# Minibinder substitutions against a Thermofilum pendens nucleotide hydrolase

The target is putative 2'-deoxynucleoside 5'-phosphate N-hydrolase 1 from Thermofilum pendens. Its binding site is a largely helical, hydrophobic surface bordered by loops and charged residues.

Target sequence: MKVYLAAPMRGDRSALANVKKLLQALEERGYVVLTKHVADDVLDVEKGMTPREVFERDIRLLEEADVLVAEVSYPSLGVGFEIAYFLLRGKPVIALALRERLESVSAMIRGITWENFRLVAYSDVDEAIEKLDSMLPGSVDMQ

The starting design, a minibinder of 71 residues, meets the site mainly through helices 3 and 4.

Starting sequence: QFEELFEFFGLDAEEFFEVFAILSEEQQQLFQLFMMFMEYYMNSDDGDDEEEIEEFREFFRAFMEYMREQQ

A model of the two together, with the target as the first chain:
């Protein structure tokens, strides 16, 4: 199971500590996380990447991934684009929001009625991974 | 309306609507989702960062080119 883990790389990165823990938890469960750089302290532009290069890499990874797991507690235009793109491809999107941020996030995403989209509230990463485990295919399998 | 959103981000509304008009109903709904994220950003207290808006313009142009190429 290949996971695209999406989170803000710029702006308000208040959820970064949770994103790092989530990356580790997903890998410990045997998921292949294609976007390990989302947990880096160093931004893509600090690595010398142009916006077009970032876009093209992200499209390639979005096409490869089986599921999008997106941290949406804080505004991110990049995460919003990745969600929209993945929904267009008909693949599952699981959006994670800190419970204290849920009211703000719910207003933003209230228009998303697609069957392949789920919003999941969490207070800590242990809760988030438990909920993800119940929703992601292949967590049970498989040989 | 979309006018305020496109003015805020400095985007070409006419170009966008040309692409939008040729999309399927599902693709049009996805553009509406994307616009909702843009509106959320515009209305947030953190939405006045000129560098982030400029970076987003480049990202949006790449997105529009990609969608056109998929037709």

All structures and binding effects here are computed, and none is measured experimentally. Each trial modifies the baseline, the best design up to that point, and is compared with it.

## Trial 1: Leu33Gln/Tyr40Met

Leu33Gln/Tyr40Met, in helix 3, is expected to reduce affinity. In the baseline, binder Leu33 grazes target Trp114, and binder Tyr40 rests against target Pro75 and Met108. The variant cannot be placed reliably on the target, so its contacts offer no explanation. The starting design remains the baseline.

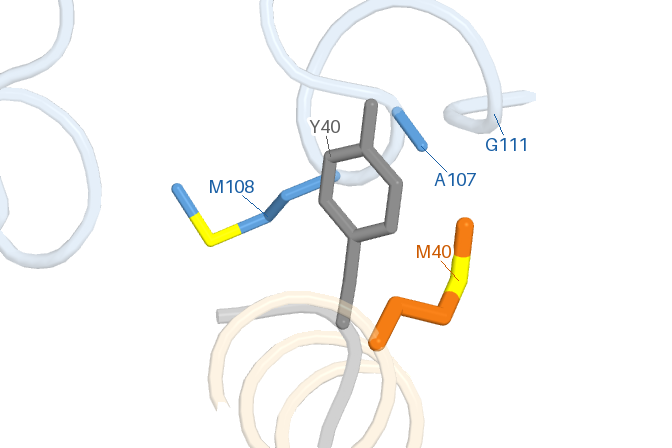
Tyr40Met (old side chain gray, new orange) near target Ala107, Met108 and Gly111 (blue), with the old binder overlaid on the new pose. Each close-up shows one of several predicted models, with close polar atoms joined by dashes; the text goes by what most predictions agree on, which may be fewer bonds.

## Trial 2: Phe59Tyr/Phe63Met

The helix 4 pair Phe59Tyr/Phe63Met is computed to be favorable and enters the baseline. Both original rings lie against target Phe55 and Phe81, and binder Met63 preserves those contacts. Binder Tyr59 keeps target Phe55, trades Phe81 for Val54, and hydrogen bonds to Asp58 through its added hydroxyl. This trial cannot tell which substitution supplies the gain.

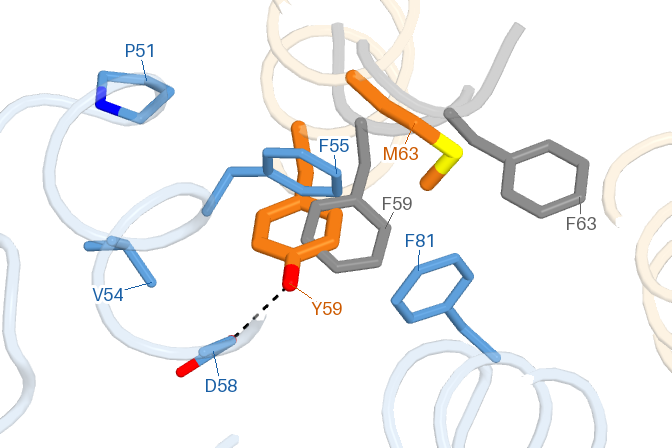
Phe59Tyr/Phe63Met with target Pro51, Val54, Phe55, Asp58 and Phe81.

## Trial 3: Tyr41Phe/Asp46Tyr

Tyr41Phe/Asp46Tyr leaves predicted affinity about the same and is not kept. Binder position 41, in helix 3, contacts target Leu77 with or without its hydroxyl. In the following loop, binder Tyr46 stays against target Pro75 and replaces a salt bridge to target Arg101 with packing and a hydrogen bond to Asp12, possibly an even exchange.

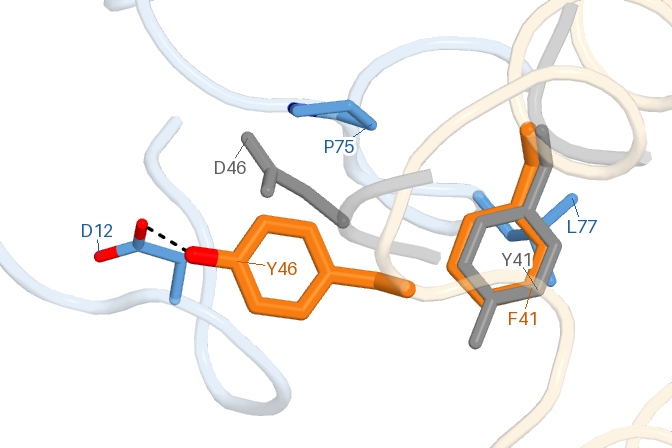
Tyr41Phe/Asp46Tyr near target Asp12, Pro75 and Leu77, with the old binder overlaid on the new pose.

## Trial 4: Tyr40Glu/Tyr41Phe

With Tyr40Glu/Tyr41Phe, the modelled interaction gets stronger, and both are carried forward. Binder Tyr40 simply leans on target Ser106, whereas Glu40 hydrogen bonds to that serine and to the backbone of target Ala107 and Met108. A carboxylate is well suited to accepting bonds from hydroxyl and backbone NH groups. Binder Phe41 still contacts target Leu77, so the glutamate's bonds are a plausible cause, though neither substitution is tested alone.

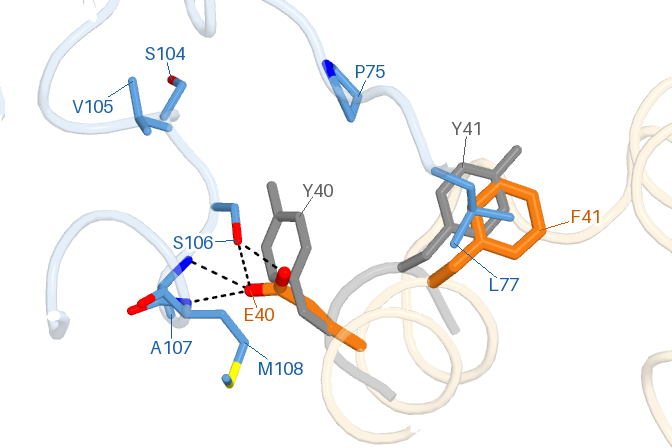
Tyr40Glu/Tyr41Phe with target Pro75, Leu77 and Ser104 through Met108.

## Trial 5: Val19Leu/Leu33Met/Glu58Asn

The predicted effect of Val19Leu/Leu33Met/Glu58Asn is positive, making this the baseline. Binder Leu33 contacts target Ala84, while the longer, flexible Met33 also reaches Leu88 and Trp114, perhaps filling this hydrophobic patch better. Binder position 19, in helix 2, has no persistent target contact either way, and position 58, in helix 4, stays against target Pro51. Their separate contributions are unresolved.

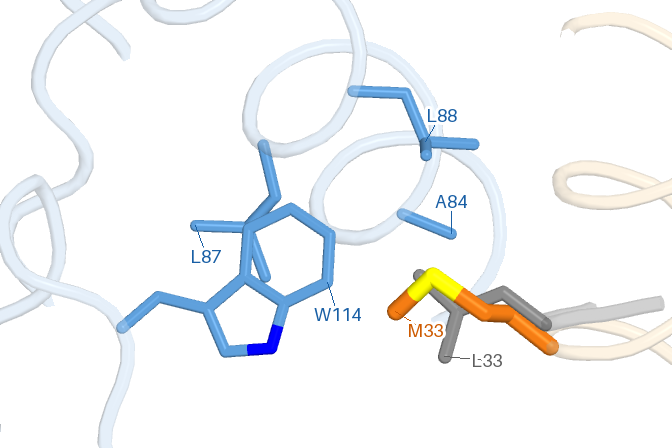
Leu33Met with target Ala84, Leu87, Leu88 and Trp114.

## Trial 6: Leu30Trp

The Leu30Trp variant is expected to be a weaker binder, so leucine stays. Either side chain at this helix 3 position contacts target Phe81, Ala84, Tyr85 and Leu88. However, binder Gln29 and Met33 lose target Leu88, and binder Glu40 loses its bond to the target Met108 backbone. Although other contacts form, the bulky indole may be disturbing how the helix sits.

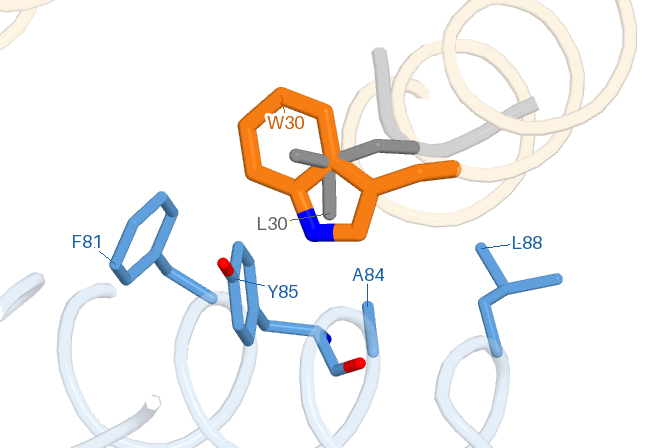
Leu30Trp with target Phe81, Ala84, Tyr85 and Leu88.

## Trial 7: Phe34Met/Tyr59Trp

Phe34Met/Tyr59Trp is computed to be roughly neutral, and the baseline stands. In helix 3, binder Met34 retains target Phe81 and adds Leu77. Binder Trp59 lies against target Phe55 and Phe81 but gives up Val54 and the hydrogen bond to Asp58. The effects could both be small, or they could cancel.

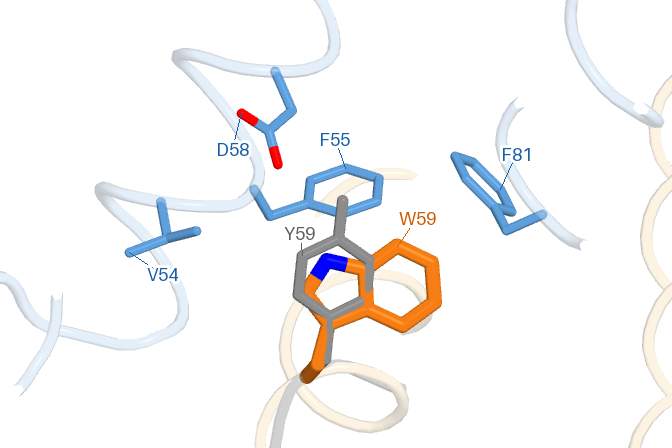
Tyr59Trp with target Val54, Phe55, Asp58 and Phe81.

## Trial 8: Asp46Tyr

On its own, Asp46Tyr is expected to enhance affinity and is adopted. Binder Asp46 only brushes target Pro75, whereas Tyr46 settles against Pro75 and Asp12 and hydrogen bonds to the latter. Unlike in trial 3, the aspartate has no salt bridge to surrender, which may explain why the same substitution fares differently.

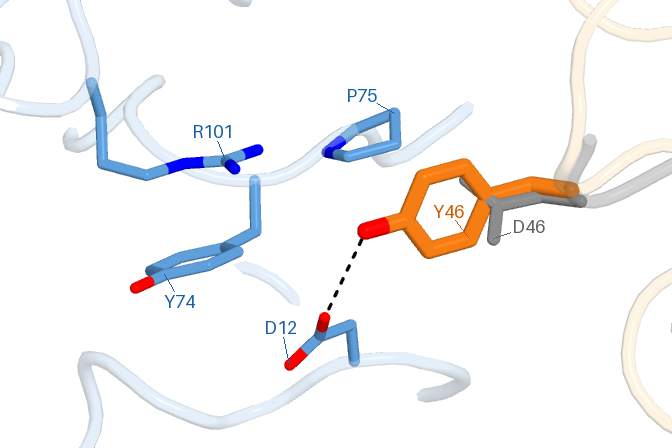
Asp46Tyr with target Asp12, Tyr74, Pro75 and Arg101.

## Trial 9: Gln29Ala/Phe34Met

Gln29Ala/Phe34Met, in helix 3, has a positive predicted effect and joins the baseline. Binder position 29 still meets target Leu88, and position 34 still meets target Gly80 and Phe81, so these contacts do not explain the gain. Binder Tyr59 now also reaches target Phe81, perhaps reflecting a closer fit around that ring.

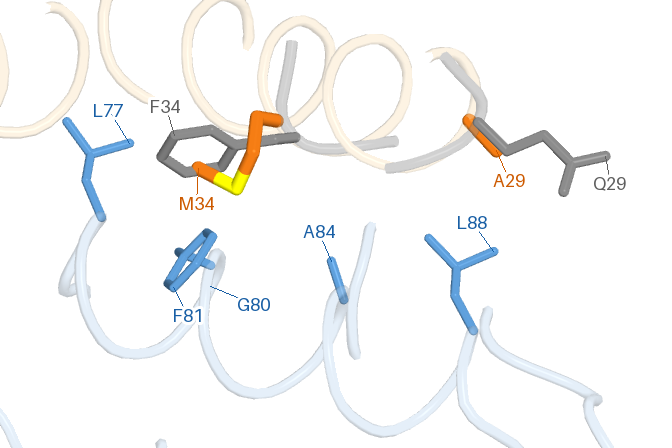
Gln29Ala/Phe34Met with target Leu77, Gly80, Phe81, Ala84 and Leu88.

## Trial 10: Glu26Tyr/Phe37Thr

Glu26Tyr/Phe37Thr, also in helix 3, is expected to reduce affinity sharply and is discarded. Binder Phe37 covers target Gly80, Met108 and Ile109, while the small, polar Thr37 only skims the surface. Binder Tyr26 contacts target Leu88 and Arg89 and bonds to the Tyr85 backbone, but forfeits the salt bridge to Arg89. Lost hydrophobic burial, lost charge pairing or both could be responsible.

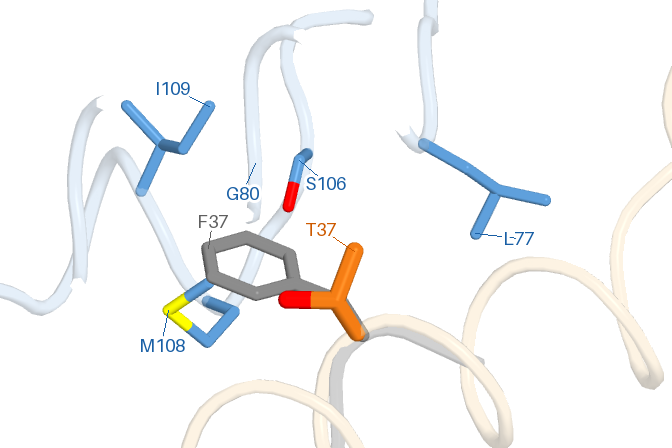
Phe37Thr with target Leu77, Gly80, Ser106, Met108 and Ile109.

## Trial 11: Glu55Asp/Tyr66Trp

The modelled interaction changes little with Glu55Asp/Tyr66Trp, and neither helix 4 substitution is retained. Though shorter, binder Asp55 preserves the salt bridge to target Arg10. Binder Trp66 keeps target Arg52 and Phe55 while exchanging Glu56 for Ile59. Similar chemistry seems to do a similar job at both positions.

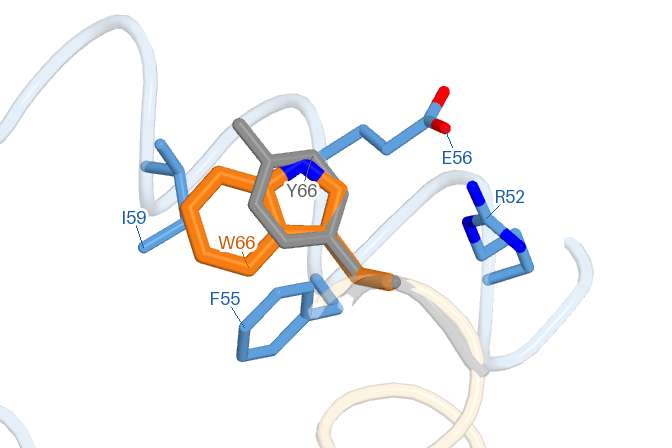
Tyr66Trp with target Arg52, Phe55, Glu56 and Ile59.

## Trial 12: Met36Trp/Asp49Ser

Met36Trp/Asp49Ser has essentially no predicted effect, leaving the baseline in place. In helix 3, binder Trp36 contacts target Met108 as methionine does, and its extra bulk finds no new partner. In the binder loop, Ser49 loses the glancing contact of Asp49 with target Gly11.

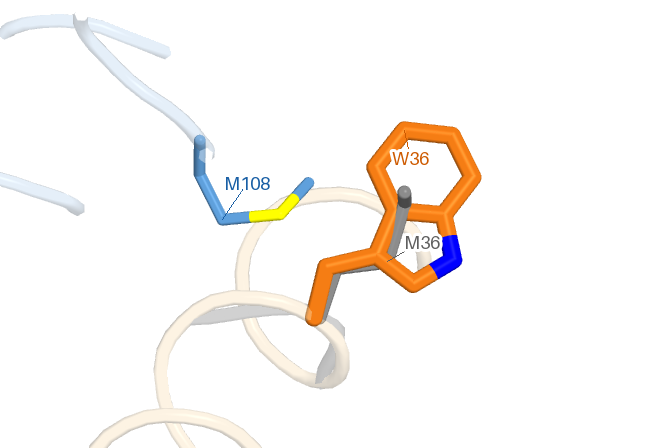
Met36Trp beside target Met108.

## Trial 13: Gln1Gly/Glu55Ser/Met67Phe

The Gln1Gly/Glu55Ser/Met67Phe variant is expected to be a stronger binder and becomes the baseline. Binder Ser55 holds target Arg10 with a hydrogen bond in place of a salt bridge. Binder Phe67 lightly touches target Phe55 and Tyr85, where methionine has no lasting contact, and the binder's first residue stays off the interface. Binder Ala62 also gains target Phe55, and binder Tyr66 gains target Ile59. Helix 4 may therefore sit better, but no single substitution can be credited.

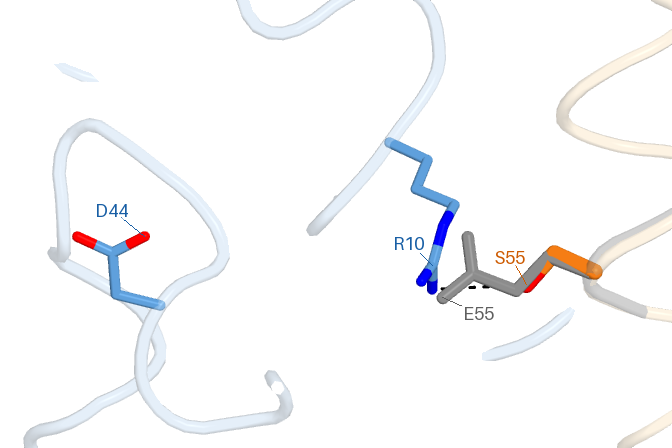
Glu55Ser with target Arg10 and Asp44.

## Trial 14: Glu26Leu/Asp49Asn/Glu52Leu

Glu26Leu/Asp49Asn/Glu52Leu is computed to be strongly unfavorable and is dropped. Binder Leu26 contacts target Leu88 and Arg89 but cannot form the salt bridge. In helix 4, binder Leu52 meets target Gly11, losing the glutamate's hydrogen bond to the target Leu77 backbone. Binder Asn49 makes no stable contact. The lost polar interactions are likely causes, though their shares are unknown.

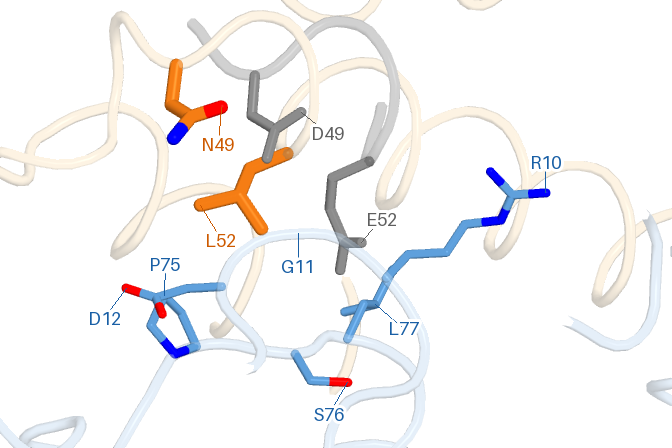
Asp49Asn/Glu52Leu with target Arg10 through Asp12 and Pro75 through Leu77.

## Trial 15: Tyr59Phe

Tyr59Phe is expected to leave affinity about unchanged, and tyrosine is retained. Binder Phe59 keeps target Phe55 and Phe81 but loses Val54 and the hydrogen bond to Asp58. That bond, introduced in trial 2, apparently adds little here, perhaps because it only repays the cost of removing water from its partners.

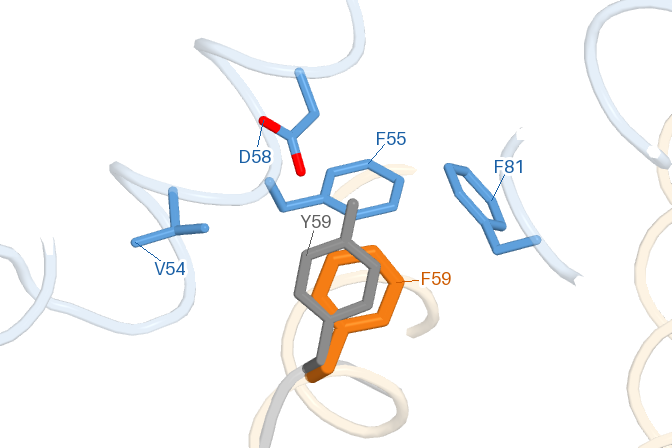
Tyr59Phe with target Val54, Phe55, Asp58 and Phe81.

## Trial 16: Met36Gly/Tyr59Trp

With Met36Gly/Tyr59Trp, the modelled interaction gets weaker, so neither is kept. Binder Gly36 hardly reaches target Met108, and glycine also tends to destabilize helices. Binder Trp59 again loses target Val54 and Asp58. Since Trp59 belongs to a neutral pair in trial 7, glycine may be the greater liability, but neither is isolated.

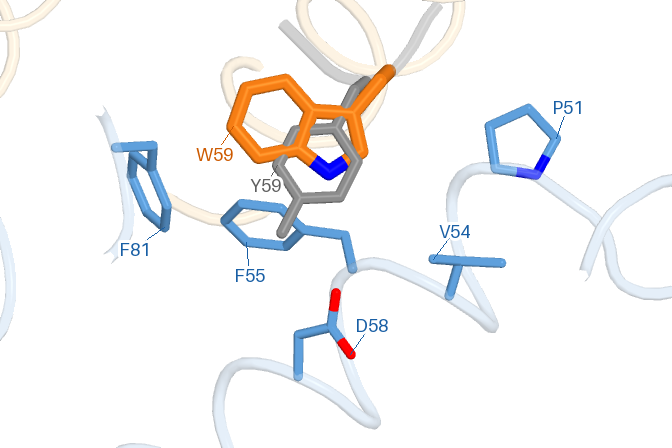
Tyr59Trp with target Pro51, Val54, Phe55, Asp58 and Phe81.

## The resulting design

The best design is the baseline from trial 13, which also carries the substitutions of trials 2, 4, 5, 8 and 9. It is expected to be a much stronger binder than the start, and its interface is predicted with confidence.

Final sequence: GFEELFEFFGLDAEEFFELFAILSEEQQALFQMMMMFMEEFMNSDYGDDEEEIESFRNYFRAMMEYFREQQ

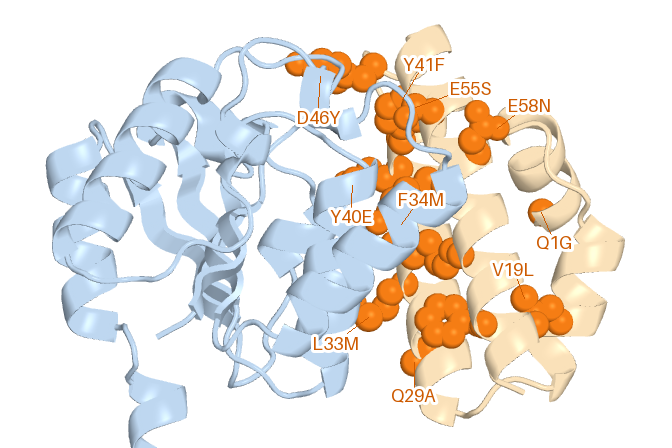
The whole final complex, with the target pale blue, the binder pale orange and side chains that differ from the start as orange spheres.

## What this target wants from a binder

The predictions favor a hydrophobic center. On binder helix 3, Leu30, Met33 and Met34 cover the target surface around Phe81, Ala84 and Leu88. Binder Met36 and Phe37 meet target Met108, and binder Phe41 and Phe56 meet target Leu77. On helix 4, binder Tyr or Phe at 59, Met63, and Tyr or Trp at 66 gather around target Phe55.

At the rim, they favor matched polar groups: binder Glu26 for target Arg89, binder Glu40 for target Ser106 and the adjoining backbone, and binder Glu52 for the target Leu77 backbone. Binder Tyr46, against target Asp12 and Pro75, provides the only predicted gain from a lone substitution. Binder position 55 can engage target Arg10 with either an acid or serine.

The predictions disfavor tryptophan at binder position 30, and combinations that place it at 36, 59 or 66 bring no gain. Combinations that shrink binder Met36 or Phe37 also fare poorly. Both of the largest predicted losses remove Glu26 alongside other changes, so keeping its salt bridge is prudent even though its own contribution is unknown.